# Side-chain swaps in a minibinder for an effector-binding domain-containing protein

The target is an effector-binding domain-containing protein.

Target sequence: MDYEIKLLDLPAQPVLIMHAVLPVEKLPEFFGKAFGGVMAYLGEIGEAPTGMPFGAYYNLDMSALEIEAGFPVAHKLPDRGELLCKEIPAGKFVSTVHRGAYDTMVPAYEAMTEWAKTNHLEPSGVAYEYYLNDPSADPSIVAETEVRFPVKE

Starting minibinder sequence: DKKKDEYNYLISMAEELIEELEDLIPEVTDEELKEILKKLKEEIKEIRKKVKDAREKDDEDFDVKEDFFYLFILRILIKILKRIVEKEQ

A model of the two together, with the target as the first chain:
């Protein structure tokens, strides 16, 4: 499968997230709480996210995934309970868009890793997944997920 | 008339989401998630009221983009949550 892989240079991005370490089986419940909680906070202050929901994955241990889930926001906001305001650092990111079900994404990760190696870029070990569309609105829409790896030159 | 179409669409979207949340909330067993969904329902009601007020005033300067994106994201989230709740039964 051919992926269009890009090197992005992005500014720092404020985000609101919830953090957890949990087995992969608990991920859907966690996403519901994280995304719902951030949306509730933003709605209470009369704001909206500035982009699509994302997950940041810090390891690959499916029995104890370390994950942050949430949304990009326009500016820094106070923490509220389990919701934390953090910043995705400015820097370079290897990026591609995967079209298909979540369980078909391994080839995208493999292609990005090989592309980074070939281009002498060192991934930091974090994977960001941005969930780009609403296939529930139109059954002909294929799910699209943008994957970003922060890298050093 | 384009502006009225935008208001009507947002109001219809908000009403659909409120109804879906009213159906979903009683089925949720996790108390933290239930409270989050109740807060989301109230926030959607406030958006509905704000847009209805703008429509009644015929306010051509009211910007709907942020409210539209908020409701659009909530529609996605609510559909995901409905599937999760159904599978846990």
């Amino acid at each position: 499968m051919d992926y269009e892989i890009k090197l992005l240079d992005l500014p720092a991005q404020p985000v609101l997230i919830m953090h957890a370490v949990l087995p992969v089986e608990k991920l859907p419940e966690f996403f519901g709480k994280a995304f719902g909680g951030v949306m509730a906070y933003l709605g209470e202050i009369g704001e909206a996210p500035t982009g699509m929901p994302f997950g940041a994955y810090y390891n690959l241990d499916m029995s104890a995934l370390e994950i942050e889930a949430g949304f990009p926001v326009a500016h820094k906001l106070p923490d509220r309970g389990e919701l934390l305001c953090k910043e995705i650092p400015a820097g370079k990111f290897v990026s591609t868009v995967h079209r298909g079900a979540y369980d078909t994404m391994v080839p995208a990760y493999e292609a990005m890793t090989e592309w980074a190696k070939t281009n002498h870029l060192e991934p930091s070990g974090v994977a960001y997944e941005y969930y780009l569309n609403d296939p529930s609105a139109d059954p002909s829409i294929v799910a699209e997920t943008e994957v970003r790896f922060p890298v050093k030159e | 008339d384009k502006k009225k179409d935008e208001y009507n669409y947002l109001i219809s979207m908000a009403e659909e989401l409120i109804e879906e949340l009213e159906d979903l909330i009683p089925e949720v067993t996790d108390e933290e998630l239930k409270e989050i969904l109740k807060k989301l329902k109230e926030e959607i009601k406030e958006i509905r009221k704000k847009v209805k007020d703008a429509r009644e005033k015929d306010d051509e300067d009211f910007d709907v983009k942020e409210d539209f994106f908020y409701l659009f994201i909530l529609r996605i989230l609510i559909k995901i949550l409905k599937r999760i709740v159904e599978k846990e039964q």

Every structure and effect on binding here is computed from a model of the interface rather than measured.

Step 1. Val64→Ile enlarges a residue in binder helix 3 that has no stable contact with the target. The swap is predicted to be neutral. Isoleucine makes no lasting contact either, which probably explains the indifference. The starting design remains the parent sequence, the best so far and the basis for each new variant.

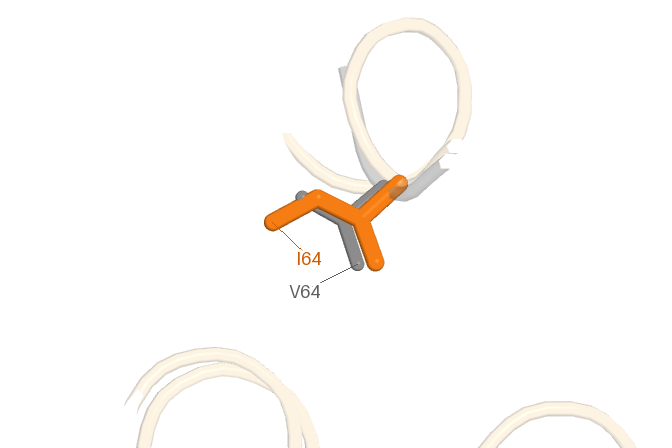
Val64→Ile, with the old side chain gray and the new one orange; target residues, blue in the close-ups, are too distant to appear here. Throughout, dashed lines are the polar contacts of just the one model drawn; the text goes by what most predictions agree on, which may be fewer bonds.

Step 2. Leu40→Val + Leu77→Ile + Leu81→Gln replaces three binder leucines. The first rests against target Met39 and Ala40, the second against target Phe35, and the third against target Gly32. Predicted affinity falls sharply, and the parent sequence stays. The variant cannot be placed reliably on the target. Disrupted hydrophobic packing is a plausible cause, though no single swap can be blamed.

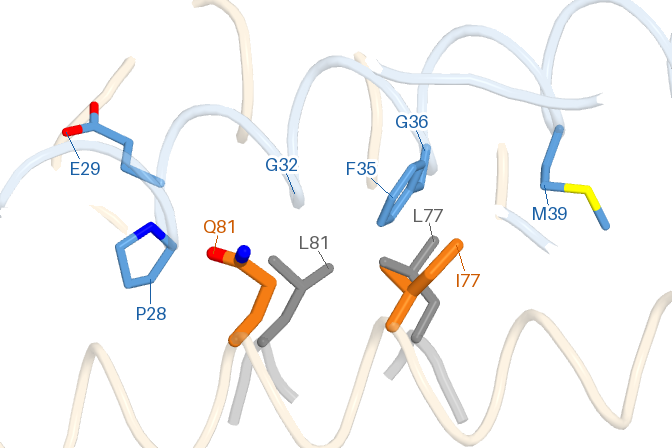
Leu77→Ile + Leu81→Gln, with target Pro28, Glu29, Gly32, Phe35, Gly36 and Met39.

Step 3. Asp30→Ser removes a charge from a binder loop, where aspartate forms a salt bridge with target Lys33 but also lies near the like-charged target Glu29. The swap is predicted to weaken binding and is dropped. Serine only grazes Glu29. Elsewhere, binder Glu32 gains packing against target Lys33, while binder Tyr70 loses it against target Ala48. The lost salt bridge may outweigh the relief from repulsion.

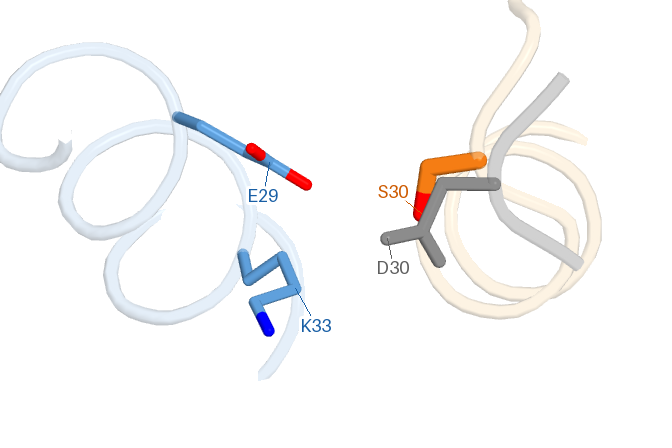
Asp30→Ser beside target Glu29 and Lys33.

Step 4. Ile84→Val trims a side chain in binder helix 3 that touches target Pro28. Predicted affinity is about the same, and the parent sequence is retained. Valine still reaches the proline, suggesting that the smaller hydrophobic group suffices.

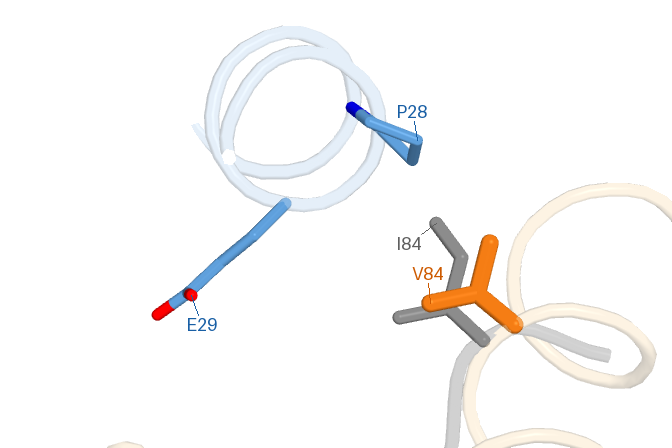
Ile84→Val beside target Pro28 and Glu29.

Step 5. Glu32→His alters a residue in binder helix 2 that forms a salt bridge with target Lys33 and sits near target Glu82. The swap is predicted to be strongly deleterious and is discarded. No dependable binding geometry emerges. Histidine is mostly uncharged at neutral pH, so the likely cost is the lost pairing with the lysine.

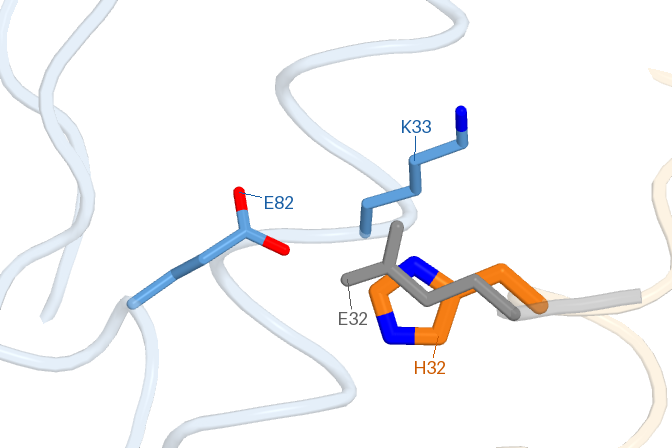
Glu32→His with target Lys33 and Glu82.

Step 6. Leu40→Gly removes the side chain through which binder helix 2 packs against target Met39 and Ala40. This variant is predicted to bind far more weakly, so leucine stays. Its position on the target is uncertain. Glycine offers no hydrophobic bulk and tends to destabilize helices, and either effect could contribute.

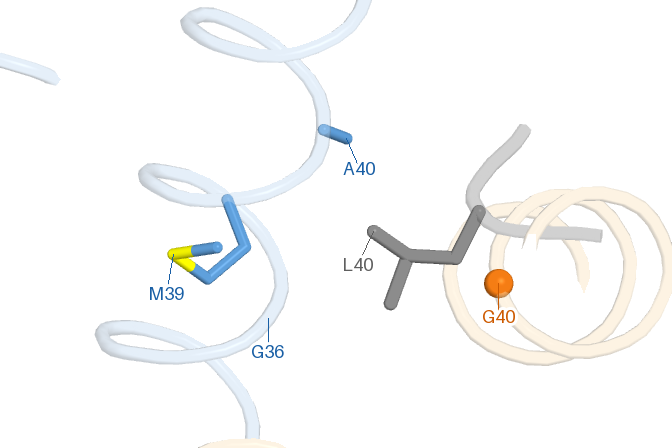
Leu40→Gly with target Gly36, Met39 and Ala40.

Step 7. Leu77→Gly makes the same swap in binder helix 3, where leucine contacts target Phe35. Predicted affinity falls steeply, and the swap is not kept. The model finds no convincing arrangement of the complex. Packing against the aromatic ring is presumably lost, and the helix may also loosen.

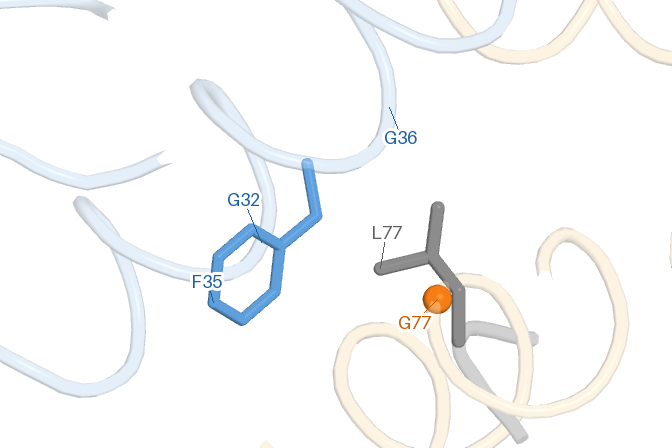
Leu77→Gly with target Gly32, Phe35 and Gly36.

Step 8. Asp30→Glu + Leu40→Ser + Glu66→Ile changes three parts of the binder. Asp30 pairs with target Lys33, and Leu40 covers target Met39 and Ala40. Glu66, in helix 3, lies against target Glu47 and Ala48 and hydrogen-bonds to the latter's backbone. The combination is predicted to weaken binding greatly and is set aside. Its contacts cannot be assigned with confidence. Polar serine is a suspect, given step 6, but its effect is not isolated.

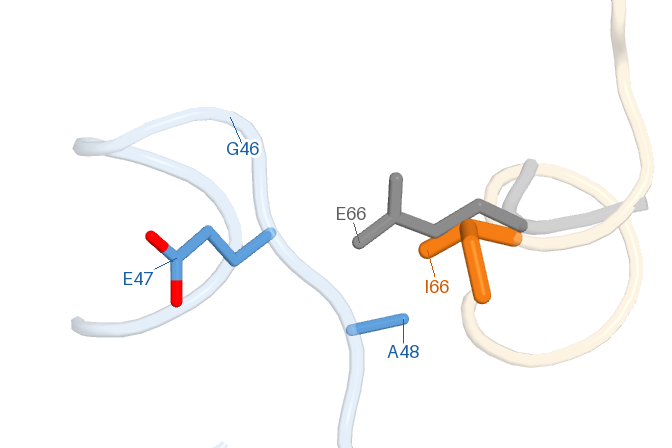
Glu66→Ile, overlaid on the parent's pose, with target Gly46, Glu47 and Ala48.

Step 9. Ile36→Trp enlarges a residue in binder helix 2 that sits against target Lys33, Gly36 and Gly37. A large fall in predicted affinity leaves the parent sequence in place. The variant has no well-defined bound position. Glycines let a neighboring helix approach closely, so there may be too little room for an indole ring.

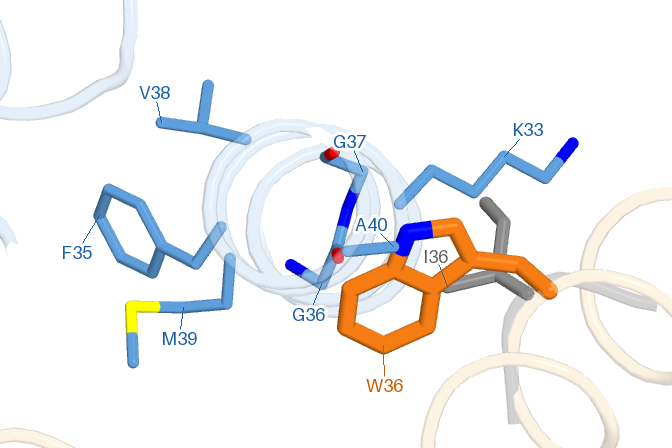
Ile36→Trp, overlaid on the parent's pose, with target Lys33 and Phe35 through Ala40.

Step 10. Glu66→Thr shortens the binder residue that meets Glu47 and Ala48 in a target loop. The change is predicted to be neutral and is not carried forward. Threonine keeps the contact with Glu47 but neither packs against nor hydrogen-bonds to Ala48. Those interactions may be dispensable, or their loss may be offset by removing a negative charge near Glu47.

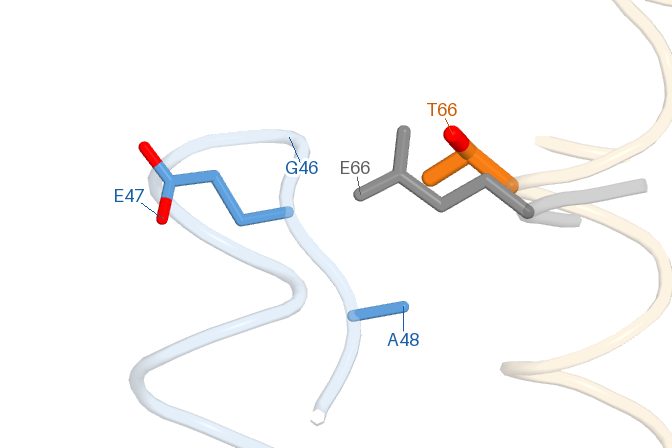
Glu66→Thr with target Gly46, Glu47 and Ala48.

Step 11. Phe69→Met + Ile73→His + Leu74→Val alters a hydrophobic cluster on binder helix 3. Phe69 touches target Pro49, Gly51 and Met52; Ile73 touches target Met39, Met52 and Phe71; and Leu74 touches target Met39. The set is predicted to be deleterious and is dropped. The new contacts are uncertain. Polar histidine may suit this nonpolar patch poorly, although the other swaps could also reduce packing.

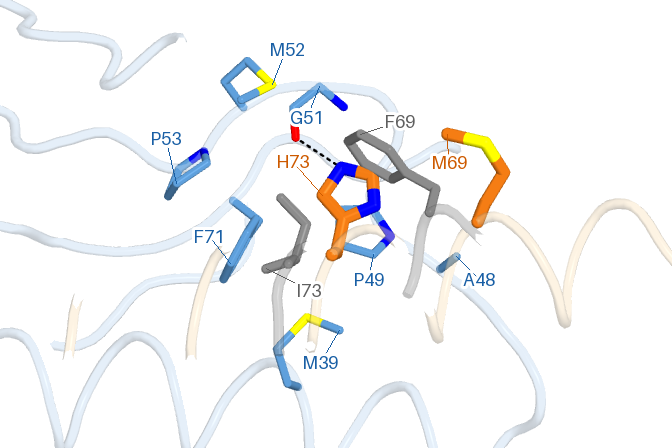
Phe69→Met + Ile73→His, with target residues including Met39, Pro49, Gly51, Met52 and Phe71.

Step 12. Asp30→Ser + Glu66→Lys + Ile80→Gln changes the binder's loop partner for target Lys33, its contact with target Glu47 and Ala48, and a helix 3 residue with no stable target contact. Predicted affinity rises, and this variant becomes the parent sequence. Binder Lys66 packs against target Glu47 and Ala48 and hydrogen-bonds to the backbone of target Gly46. Ser30 brushes target Glu29, and Gln80 just reaches target Asp134 and Ser136. Binder Glu32 gains packing against target Lys33, while binder Leu81 loses it against target Gly32. Lysine plausibly suits the acidic Glu47 nearby. Since Asp30→Ser alone is predicted to be deleterious, the gain probably involves one or both of the other swaps, but neither is tested separately.

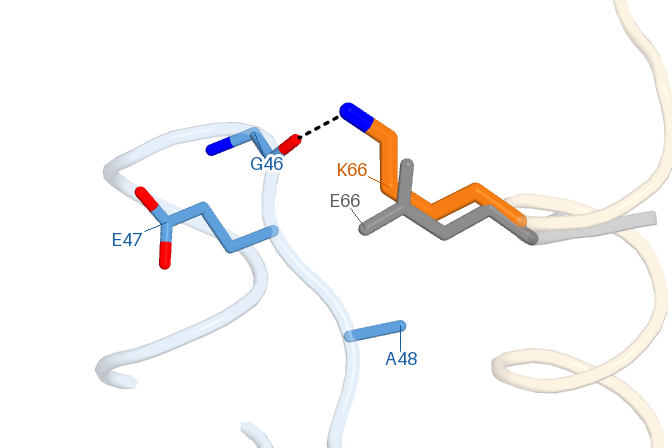
Glu66→Lys with target Gly46, Glu47 and Ala48.

Step 13. Lys79→Met replaces a residue of binder helix 3 that, in the new parent sequence, rests against target Ala137. The variant is predicted to bind more weakly, so lysine stays. Methionine loses that contact and only skims target Asp134 and Ser136. Reduced packing may be responsible, perhaps along with the loss of a positive charge near the aspartate.

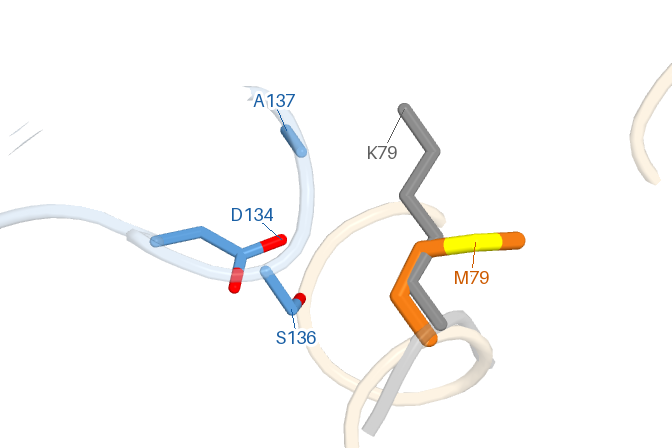
Lys79→Met with target Asp134, Ser136 and Ala137.

Step 14. Glu43→Val changes a residue in binder helix 2 that lies against target Gly43 and Glu44, close to the latter's negative charge. The swap is predicted to strengthen binding greatly and joins the parent sequence. Valine touches the same two target residues, while binder Lys79 loses its contact with target Ala137. The likely benefit is that valine preserves local packing while removing repulsion between two carboxylates.

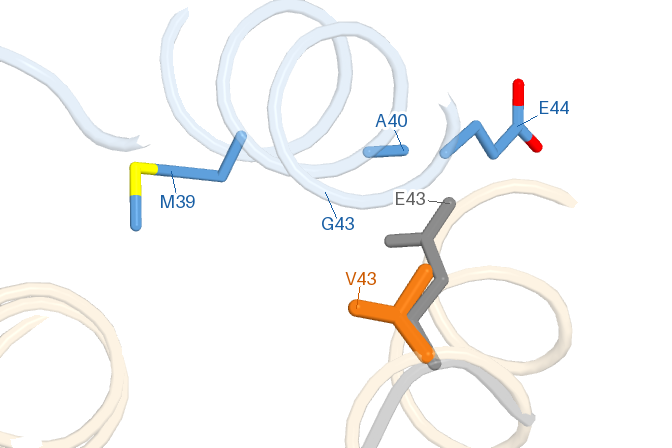
Glu43→Val with target Met39, Ala40, Gly43 and Glu44.

Step 15. Tyr70→Phe + Leu77→Arg + Ile84→Lys modifies binder helix 3. Tyr70 hydrogen-bonds to the backbone of target Met39 and contacts target Met39, Gly43 and Ala48. Leu77 meets target Phe35, and Ile84 meets target Pro28. Together the swaps are predicted to be strongly deleterious, and none is kept. No reliable complex is obtained. Losing the tyrosine hydroxyl and placing charges against nonpolar residues could each contribute.

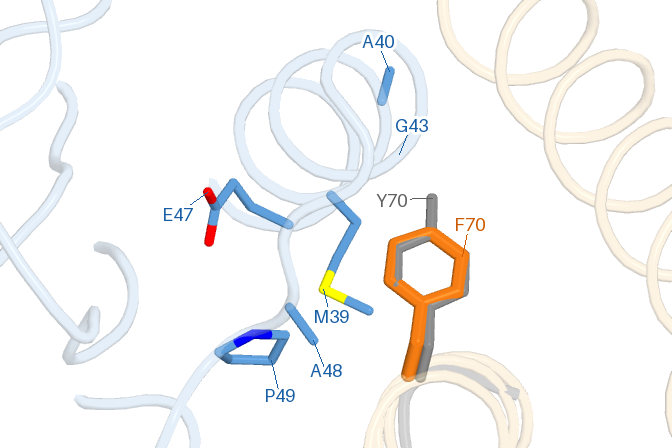
Tyr70→Phe with target Met39, Ala40, Gly43, Glu47, Ala48 and Pro49.

The best design comes from step 14. It carries Asp30→Ser + Glu43→Val + Glu66→Lys + Ile80→Gln and is predicted to bind far more tightly than the starting design, with a confidently modelled interface.

Final sequence: DKKKDEYNYLISMAEELIEELEDLIPEVTSEELKEILKKLKEVIKEIRKKVKDAREKDDEDFDVKKDFFYLFILRILIKQLKRIVEKEQ

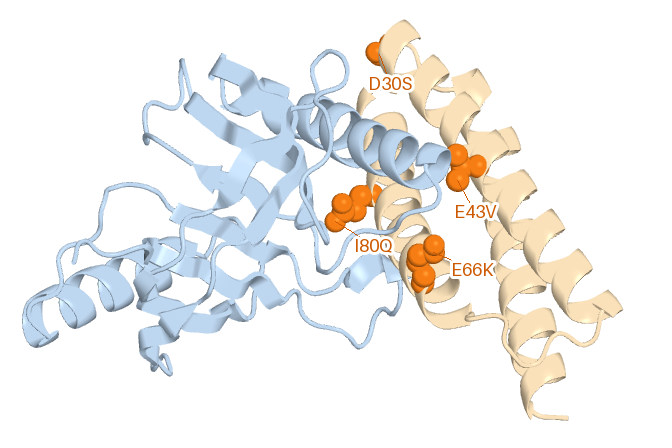
The final complex, with the target pale blue, the binder pale orange and side chains that differ from the start as orange spheres.

Against this target, the predictions favor a largely hydrophobic face built from two binder helices. Ile36 and Leu40 of helix 2 cover target Gly36, Gly37, Met39 and Ala40. Phe69, Tyr70, Ile73, Leu74 and Leu77 of helix 3 cover the patch around target Phe35, Met39 and Met52, with the tyrosine adding a hydrogen bond to the backbone; of these five, only Leu77 is tested alone. Further along the final binder, Leu81 again meets target Gly32, Ile76 touches target Asp134, and Arg83 hydrogen-bonds to target Ser136. Either isoleucine or valine serves at binder position 84.

Around this face, the predictions favor an acidic residue at binder position 32 for target Lys33, a small nonpolar one at 43 beside target Glu44, and lysine over methionine at 79. Lysine at binder position 66 is supported only in combination. They disfavor a very bulky side chain at binder position 36, glycine at 40 or 77, and a negative charge at 43. Evidence from combined swaps also argues against polar or charged groups within the hydrophobic face.